# Tuning a minibinder against a TonB family protein

The surface this binder covers is built mostly from beta strands, with a patch of valine, threonine and proline side chains bordered by arginines and a proline-rich loop. It belongs to an energy transducer of the TonB family from Acetobacteraceae.

Target sequence: VAAGPAAPQAAPARPAAPPASYVSRLSSALERAKRYPTAARLRRQEGTGVLTFSMRGDGTVTGWRLVRGTGHAELDEEILAMIQRASPLPAPPPEMGDPVTLTVPVRFSVR

Starting minibinder, 63 residues: DKDFLKPMSILGEGEYDPKYSDKFKKVAARIEKAAYDGDEKELSKALDEFVKLFDEYMDYKDQ

Predicted structure:
């Protein structure tokens, strides 16, 4: 993770939103990596967390932060394990830059 | 040492659905402004709103 030097100075020229096709591929990759912890599922623990992560242009995840917890420690721990297992992610299109920082919801729900 | 969010794109199936597109755009803008301003309390509120909207959307899609 690059610590704070240049990215804030470029803030006025923000990258465009990711293309829908990339969003679909990224969501599928994250969903494949997500595991519902067995104990949490048996206890019917549910919630949605919000994860910010950074990746290189080749899809390698280089940093992450859970900016909003799910309400349950086991689910929060799974989100952090999930993003590490998911690396490398599908490479972002070049117009998104390098590195790319994204914020995503991660939901756990029992049916 | 603040965890300021960079400008964010909201990901997931909600970006496609016209019924929810405007709502997601508004909450994303609220999050982005709060992160840019370094306003942690406003950021927490905006993230709460986002989670509620996302959960509502996911329940809607599953019907």
């Amino acid at each position: 993770v690059a610590a704070g030097p240049a990215a804030p100075q470029a803030a006025p020229a923000r990258p465009a939103a990711p293309p829908a096709s990339y969003v679909s591929r990224l969501s599928s990759a994250l969903e494949r990596a997500k595991r519902y912890p067995t104990a949490a599922r048996l206890r019917r623990q549910e919630g949605t967390g919000v994860l910010t992560f950074s990746m290189r242009g080749d899809g390698t995840v280089t940093g992450w932060r859970l900016v909003r917890g799910t309400g349950h420690a086991e689910l929060d721990e799974e989100i952090l394990a999930m993003i590490q297992r998911a690396s490398p992610l599908p490479a972002p299109p070049p117009e998104m830059g390098d590195p790319v920082t994204l914020t995503v919801p991660v939901r756990f729900s029992v049916r | 040492d603040k965890d300021f969010l960079k400008p964010m794109s909201i990901l997931g199936e909600g970006e496609y659905d016209p019924k929810y597109s405007d709502k997601f755009k508004k909450v994303a803008a609220r999050i982005e402004k709060a992160a840019y301003d370094g306003d942690e309390k406003e950021l927490s509120k905006a993230l709460d709103e986002f989670v509620k909207l996302f959960d509502e959307y996911m329940d809607y899609k599953d019907q």

Every structure here is computed, and every effect on binding is a judgement drawn from those models, with nothing measured.

At the start, the binder's third helix lays Leu47, Phe50, Val51 and Phe54 across a patch that includes target Thr48, Val50, Val67 and Pro105. Binder Asp48 forms a salt bridge with target Arg68, while binder Asp55 and Asp59 pair with target Arg107. The first helix and the loop after it add further contacts. Each mutant is made from the best binder so far, called the reference.

1. Is the Val51→Tyr mutant predicted to strengthen or weaken binding? Result: Predicted to weaken it greatly. In the reference, this third-helix valine sits against target Thr48 and Arg68. With tyrosine, the binder cannot be placed reliably, so there are no new contacts to read. A plausible explanation is that the large ring does not fit a space suited to valine. The starting design remains the reference.

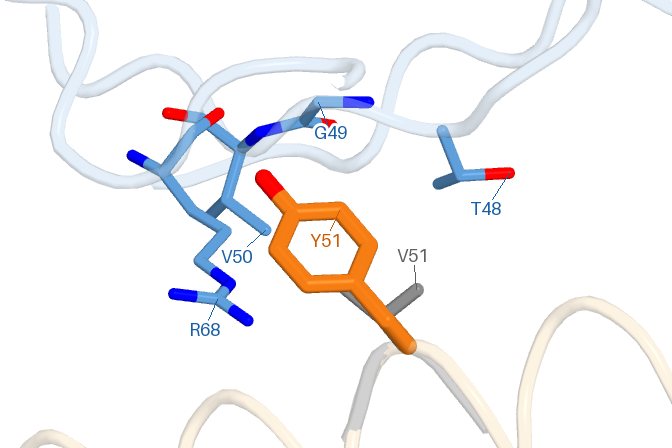
Val51→Tyr laid onto the reference pose near target Thr48, Val50 and Arg68, with the old side chain gray, the new one orange and target residues blue. Here and below, any dashes link polar atoms that lie close in one sampled model; the text follows the consensus of the predictions, so the two can differ.

2. What do Leu11→Phe and Asp48→Ser together do to complex formation? Result: It is predicted to be disfavoured. The binder's loop residue Leu11 only grazes target Pro18 and Val23, and phenylalanine finds no lasting partner as the binder moves. In the third helix, serine replaces the salt bridge to target Arg68 with a hydrogen bond. Either the added bulk or the lost charge could be responsible, and neither mutation is kept.

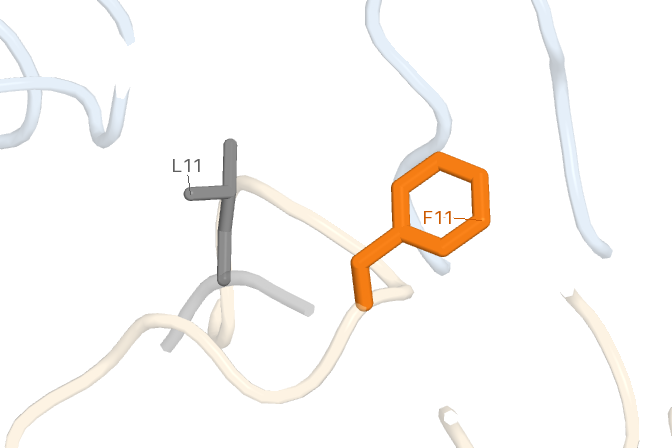
Leu11→Phe, with the old binder laid onto the new pose and no target residue near enough to draw.

3. Could Ser44→Trp cost the binder some of its grip? Result: No, the predicted grip stays about as before. This third-helix serine has no consistent contact with the target, whereas tryptophan leans against target Arg68 in an altered pose. Aromatic rings often pair well with arginine, but this contact brings no evident benefit, and serine stays.

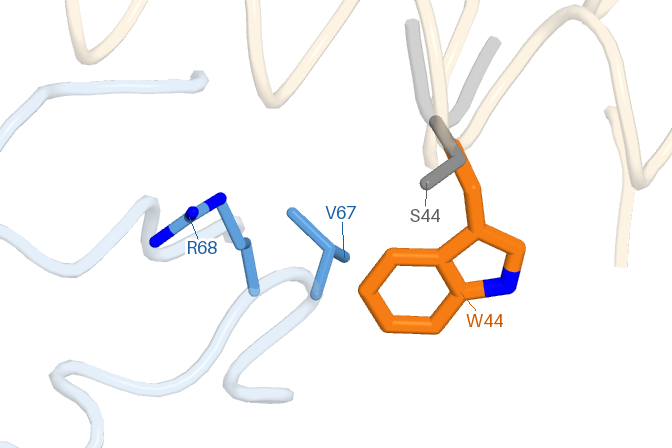
Ser44→Trp beside target Val67 and Arg68.

4. Are Ser44→Asp and Asp59→Asn predicted to strengthen or weaken binding? Result: Neither; predicted binding stays about the same. The binder repositions, and its Asp44 gains a salt bridge and a backbone hydrogen bond with target Arg68. Farther along the third helix, Asn59 makes a hydrogen bond to target Arg107 where aspartate made a salt bridge. The gain and loss may cancel, or both may be minor. The pair is dropped.

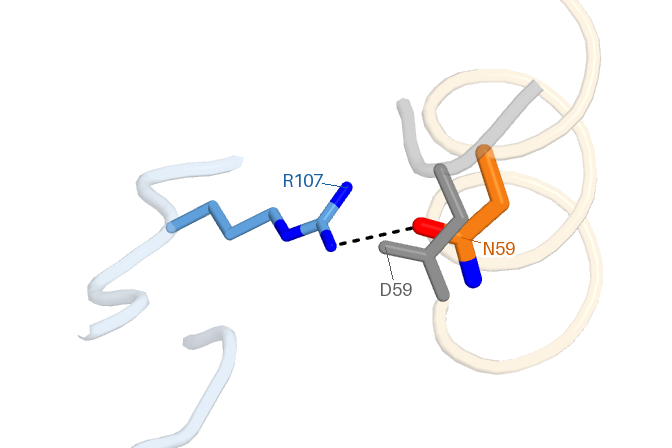
Asp59→Asn beside target Arg107.

5. How does Asp3→Asn affect complex formation? Result: It is predicted to be essentially unaffected. Asp3, in the binder's first helix, rests against target Arg65. Its neutral counterpart loses that contact, and as the binder resettles, its Ser9 leaves target Pro18. Both contacts therefore seem dispensable in this design. The reference is unchanged.

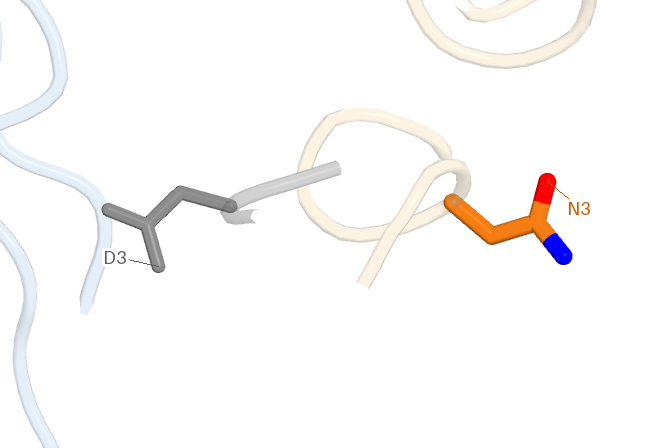
Asp3→Asn, with the old binder superimposed on the new pose and no target residue within drawing range.

6. Could Ser9→Thr loosen the binder's grip? Result: No, the modelled grip is much the same. This loop serine touches target Pro18. Threonine, with its extra methyl group, also reaches target Leu102 in a changed pose. The added nonpolar contact yields no clear advantage, so the mutation is not adopted.

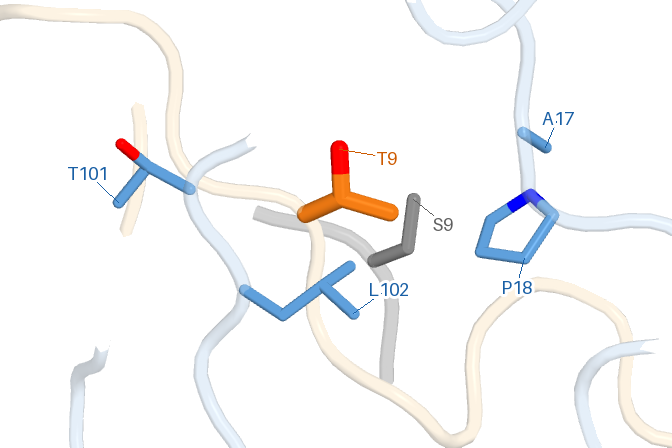
Ser9→Thr among target Ala17, Pro18, Thr101 and Leu102.

7. Is the double mutant Leu47→Tyr and Phe54→Tyr predicted to bind more strongly or more weakly? Result: Neither; predicted binding holds level. On the third helix, Tyr47 keeps leucine's contacts with target Val50 and Val67 and adds Arg68, while Tyr54 meets target Thr48, Pro105 and Arg107 just as phenylalanine does. The binder also moves: its Ile10 replaces Ser9 against target Pro18, and its Leu11 reaches target Thr103. Both tyrosines appear tolerated here, but neither is carried forward.

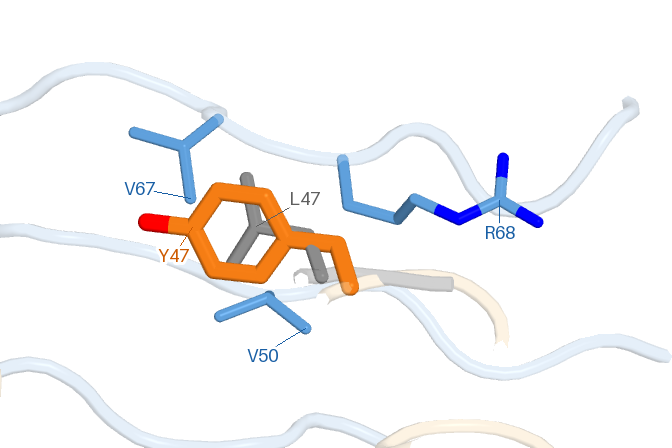
Leu47→Tyr with target Val50, Val67 and Arg68.

8. What does Leu11→Ala do to complex formation? Result: It is predicted to be favoured. Where leucine only brushes target Pro18 and Val23, alanine forms a backbone-to-backbone hydrogen bond with target Thr103. The smaller side chain probably lets the loop draw up to the target strand. In the new pose, binder Phe4 also meets target Arg65, and binder Tyr16 hydrogen-bonds to the backbone of target Pro18. This mutant becomes the reference.

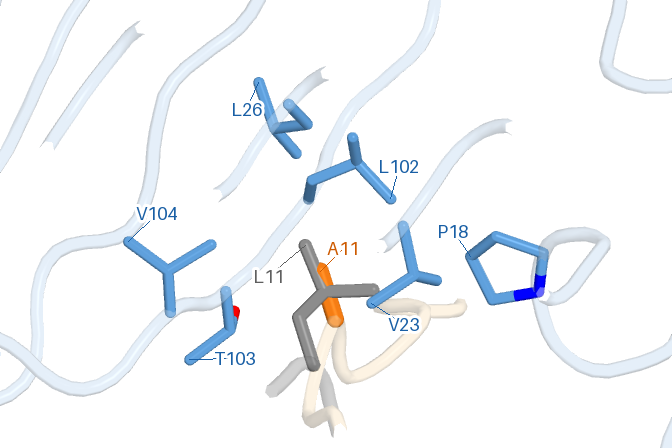
Leu11→Ala with target Pro18, Val23, Leu26 and Leu102 through Val104.

9. Could Phe54→Tyr on its own cost the binder some grip? Result: No, the predicted grip stays about where it was. Either ring lies against target Thr48, Pro105 and Arg107. Tyrosine's hydroxyl gains no hydrogen bond to the target, which may be why it makes so little difference. The reference keeps phenylalanine.

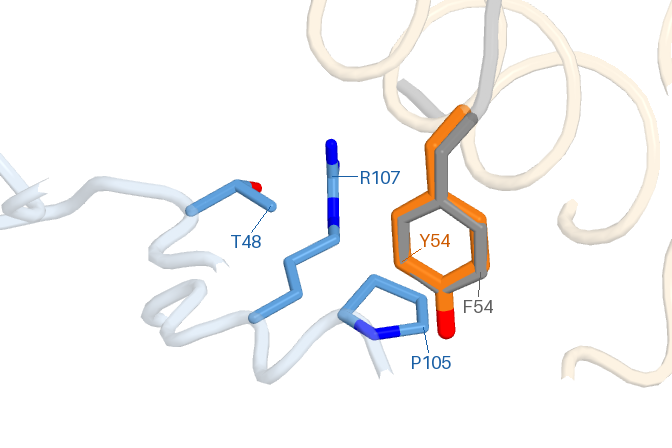
Phe54→Tyr with target Thr48, Pro105 and Arg107.

10. Is Glu15→Met predicted to strengthen or weaken binding? Result: Predicted to strengthen it. The loop glutamate makes only glancing contact with target Ala17, and methionine has no stable partner, so contacts at this position do not explain the gain. The effect may be indirect: binder Met8 now touches target Thr101, and binder Ser9 pairs its backbone with that same threonine. Met15 joins Ala11 in the reference.

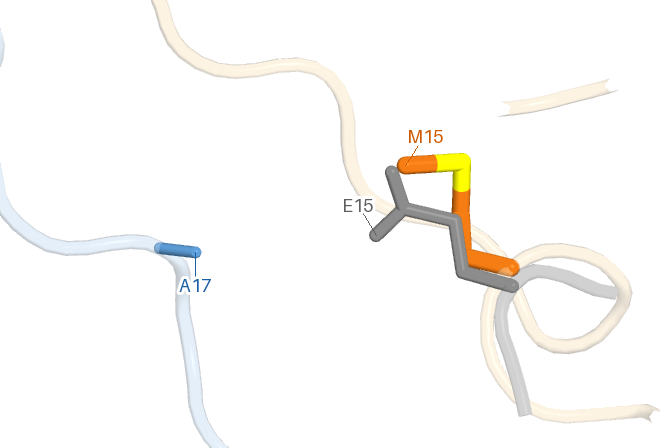
Glu15→Met near target Ala17.

11. How does Ala11→Glu affect complex formation? Result: It is predicted to be disfavoured. Glutamate keeps the backbone bond to target Thr103 and adds contact with target Pro18. However, binder Leu5 leaves target Thr52 and Val67, and binder Ser9 loses its backbone bond to target Thr101. A longer, charged side chain in these largely nonpolar surroundings may unsettle the neighbouring segment. Alanine stays.

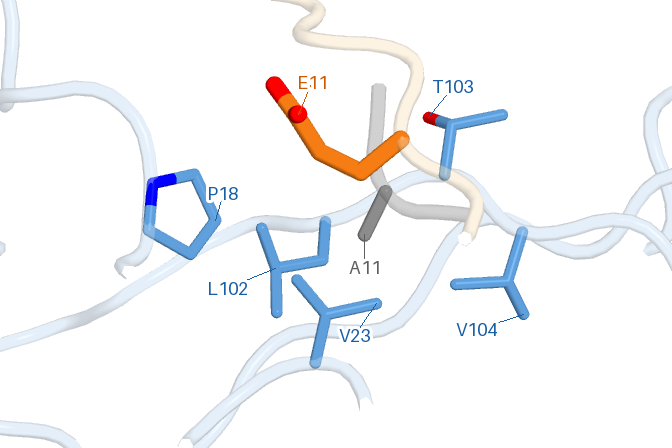
Ala11→Glu with target Pro18, Val23 and Leu102 through Val104.

12. Could Ser9→Thr with Val51→Leu cost the binder some grip? Result: Yes, the predicted grip loosens sharply. Binder Ser9 now makes backbone bonds with target Thr101 and Thr103; threonine keeps only the latter, while touching target Pro18 and Leu102. Binder Leu51 reaches beyond target Thr48 to Val50 and Arg68. Along the helix, binder Ser44 gains hydrogen bonds to target Arg68, but binder Leu47 leaves target Val67 and binder Asp55 loses a backbone hydrogen bond with target Arg107. Crowding at position 51 would fit the tyrosine result, though the loop mutation may share the blame. Both are discarded.

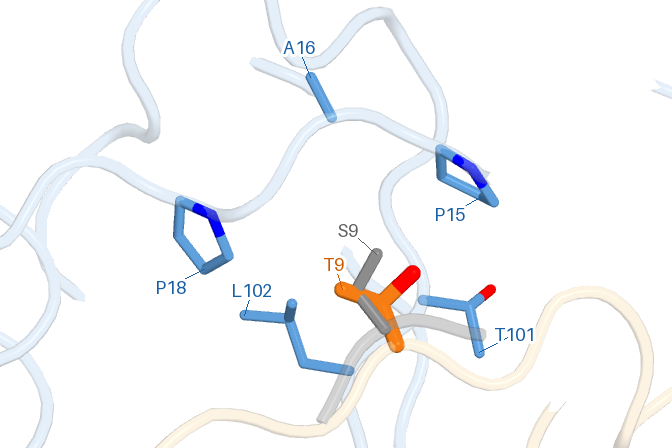
Ser9→Thr with target Pro15, Ala16, Pro18, Thr101 and Leu102.

13. Are Glu32→Asp and Val51→Met predicted to strengthen or weaken binding? Result: Predicted to weaken it greatly. In the second helix, the shorter Asp32 still touches target Arg14 but loses the salt bridge. Binder Met51, like leucine, extends past target Thr48 to Val50 and Arg68, and binder Ser44 again bonds to that arginine. Meanwhile, binder Leu5 parts from target Thr52 and Val67, and binder Met8 from target Thr101. Bulk at position 51 is again a suspect, but cannot be separated from the lost salt bridge. The reference stands.

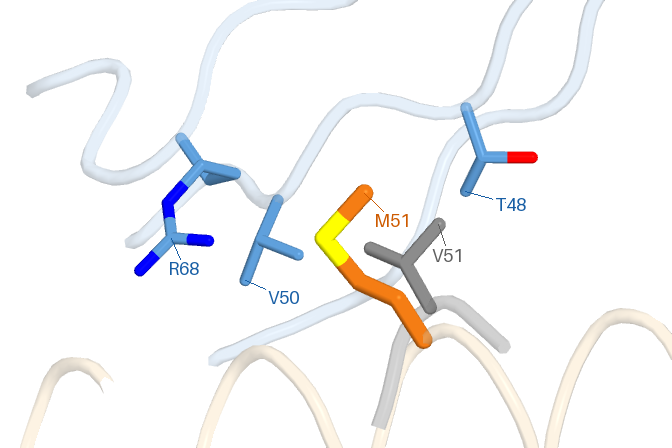
Val51→Met with target Thr48, Val50 and Arg68.

14. What does Tyr36→Ile do to complex formation? Result: It is predicted to be disfavoured. Neither residue at this second-helix position holds a persistent contact with the target, so the interface offers no explanation. Swapping an aromatic ring for a branched side chain might disturb the binder's own packing. Tyrosine is retained.

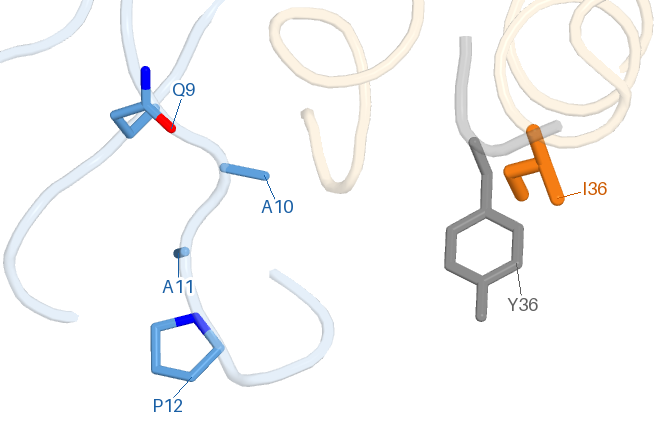
Tyr36→Ile near target Gln9, Ala10, Ala11 and Pro12.

15. Could Leu47→Tyr alone cost the binder some grip? Result: Yes, the modelled grip loosens. Both side chains contact target Val50, Val67 and Arg68. Elsewhere, binder Pro7 gains target Pro15, but binder Leu5 loses target Val67 and binder Met8 loses target Thr103. The same mutation is tolerated in mutant 7, alongside Phe54→Tyr, so room for the ring seems to depend on the surrounding sequence and pose. Leucine stays.

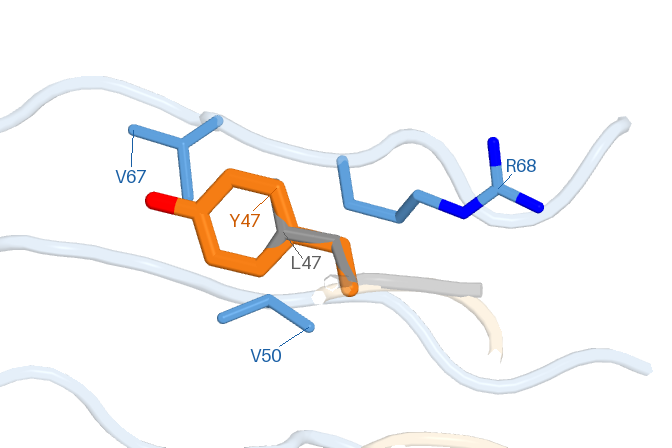
Leu47→Tyr beside target Val50, Val67 and Arg68.

16. Is Met8→Leu predicted to strengthen or weaken binding? Result: Predicted to weaken it. The loop methionine spans target Thr101 and Thr103. Leucine reaches only Thr103, and binder Ser9 loses its backbone bond to target Thr101. Both side chains are hydrophobic, but the longer, unbranched one probably lies better along the strand. The mutation is dropped.

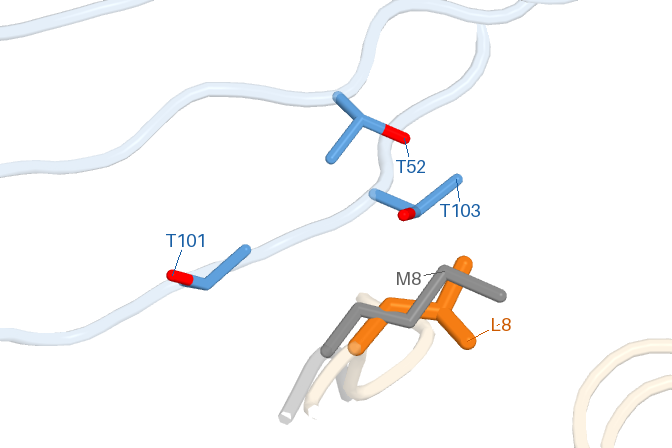
Met8→Leu with target Thr52, Thr101 and Thr103.

17. How do Pro7→Asn and Phe54→Asn affect complex formation? Result: It is predicted to be favoured. At loop position 7, both residues merely skim target Pro15 and Thr101. In the third helix, Asn54 keeps target Pro105 but gives up the ring's contacts with Thr48 and Arg107, and binder Asp55 loses a backbone hydrogen bond with that arginine. These losses do not explain an improvement. Removing proline might relax the loop, but neither mutation is tested alone, so neither can take the credit. Both enter the reference.

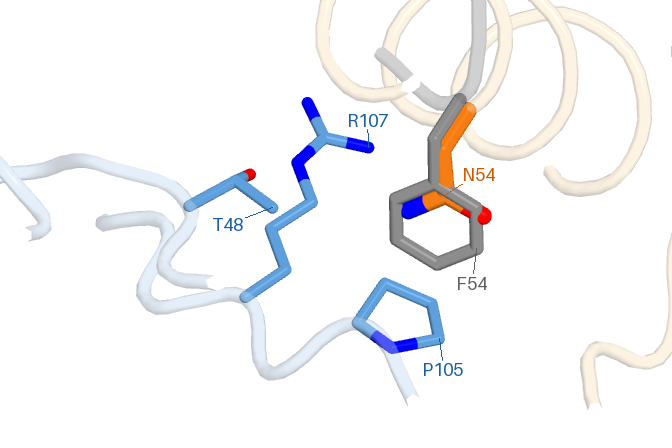
Phe54→Asn with target Thr48, Pro105 and Arg107.

18. Could Lys6→Tyr cost the binder some grip? Result: Yes, the predicted grip loosens. Neither side chain at this first-helix position engages the target consistently. Elsewhere, binder Asp1 loses a backbone hydrogen bond with target Arg65, binder Leu5 leaves target Val67, and binder Val51 leaves target Arg68. That suggests an indirect effect on how the binder sits. Lysine stays.

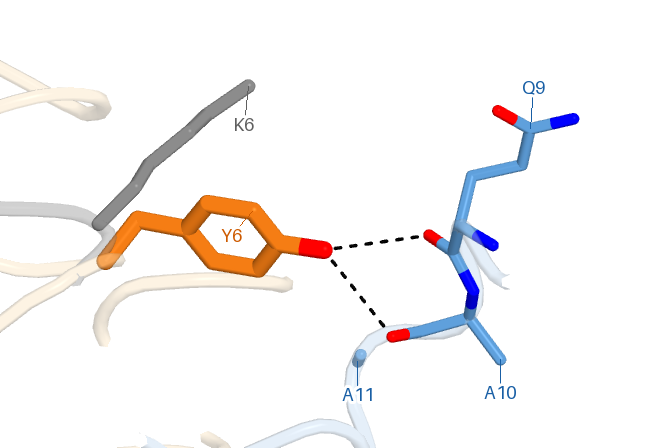
Lys6→Tyr near target Gln9, Ala10 and Ala11.

The best design overall is mutant 17, which carries Pro7→Asn, Leu11→Ala, Glu15→Met and Phe54→Asn. It is predicted to bind far better than the starting design, and its interface is modelled with confidence.

Final sequence: DKDFLKNMSIAGEGMYDPKYSDKFKKVAARIEKAAYDGDEKELSKALDEFVKLNDEYMDYKDQ

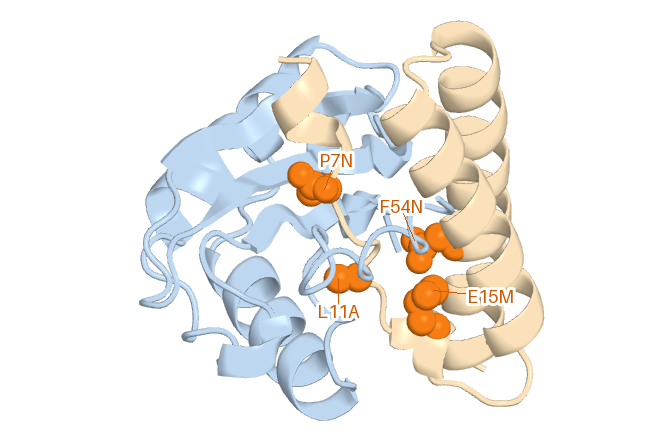
The whole final complex, with the target pale blue, the binder pale orange and the side chains that differ from the start as orange spheres.

So what does this target want from a binder? The predictions favour a loop that pairs with the target's strand, with binder Ser9 bonding backbone to backbone with target Thr101 and Thr103, and binder Ala11 with target Thr103. Small alanine is the best residue tried at position 11, and methionine is preferred to leucine at position 8. On either side of this segment, binder Phe4 and Leu5 cover the surface around target Thr52, Arg65 and Val67, while binder Tyr16 bonds to the backbone of target Pro18 and rests against target Ala20 and Val23.

On the binder's third helix, the favoured arrangement is a hydrophobic group of Leu47, Phe50 and Val51, flanked by acids: Asp48 for target Arg68, and Asp55 and Asp59 for target Arg107. Binder position 54 need not be aromatic, at least when paired with Asn7.

Above all, the predictions argue against enlarging binder Val51. Every mutant that does so fares far worse, although only tyrosine is tested alone. They also discourage glutamate at position 11 and, once the loop is paired, tyrosine at 47. Extra contact with target Arg68 from position 44 brings no evident gain. Even positions without a lasting target contact deserve care, since Lys6→Tyr and Tyr36→Ile both weaken predicted binding.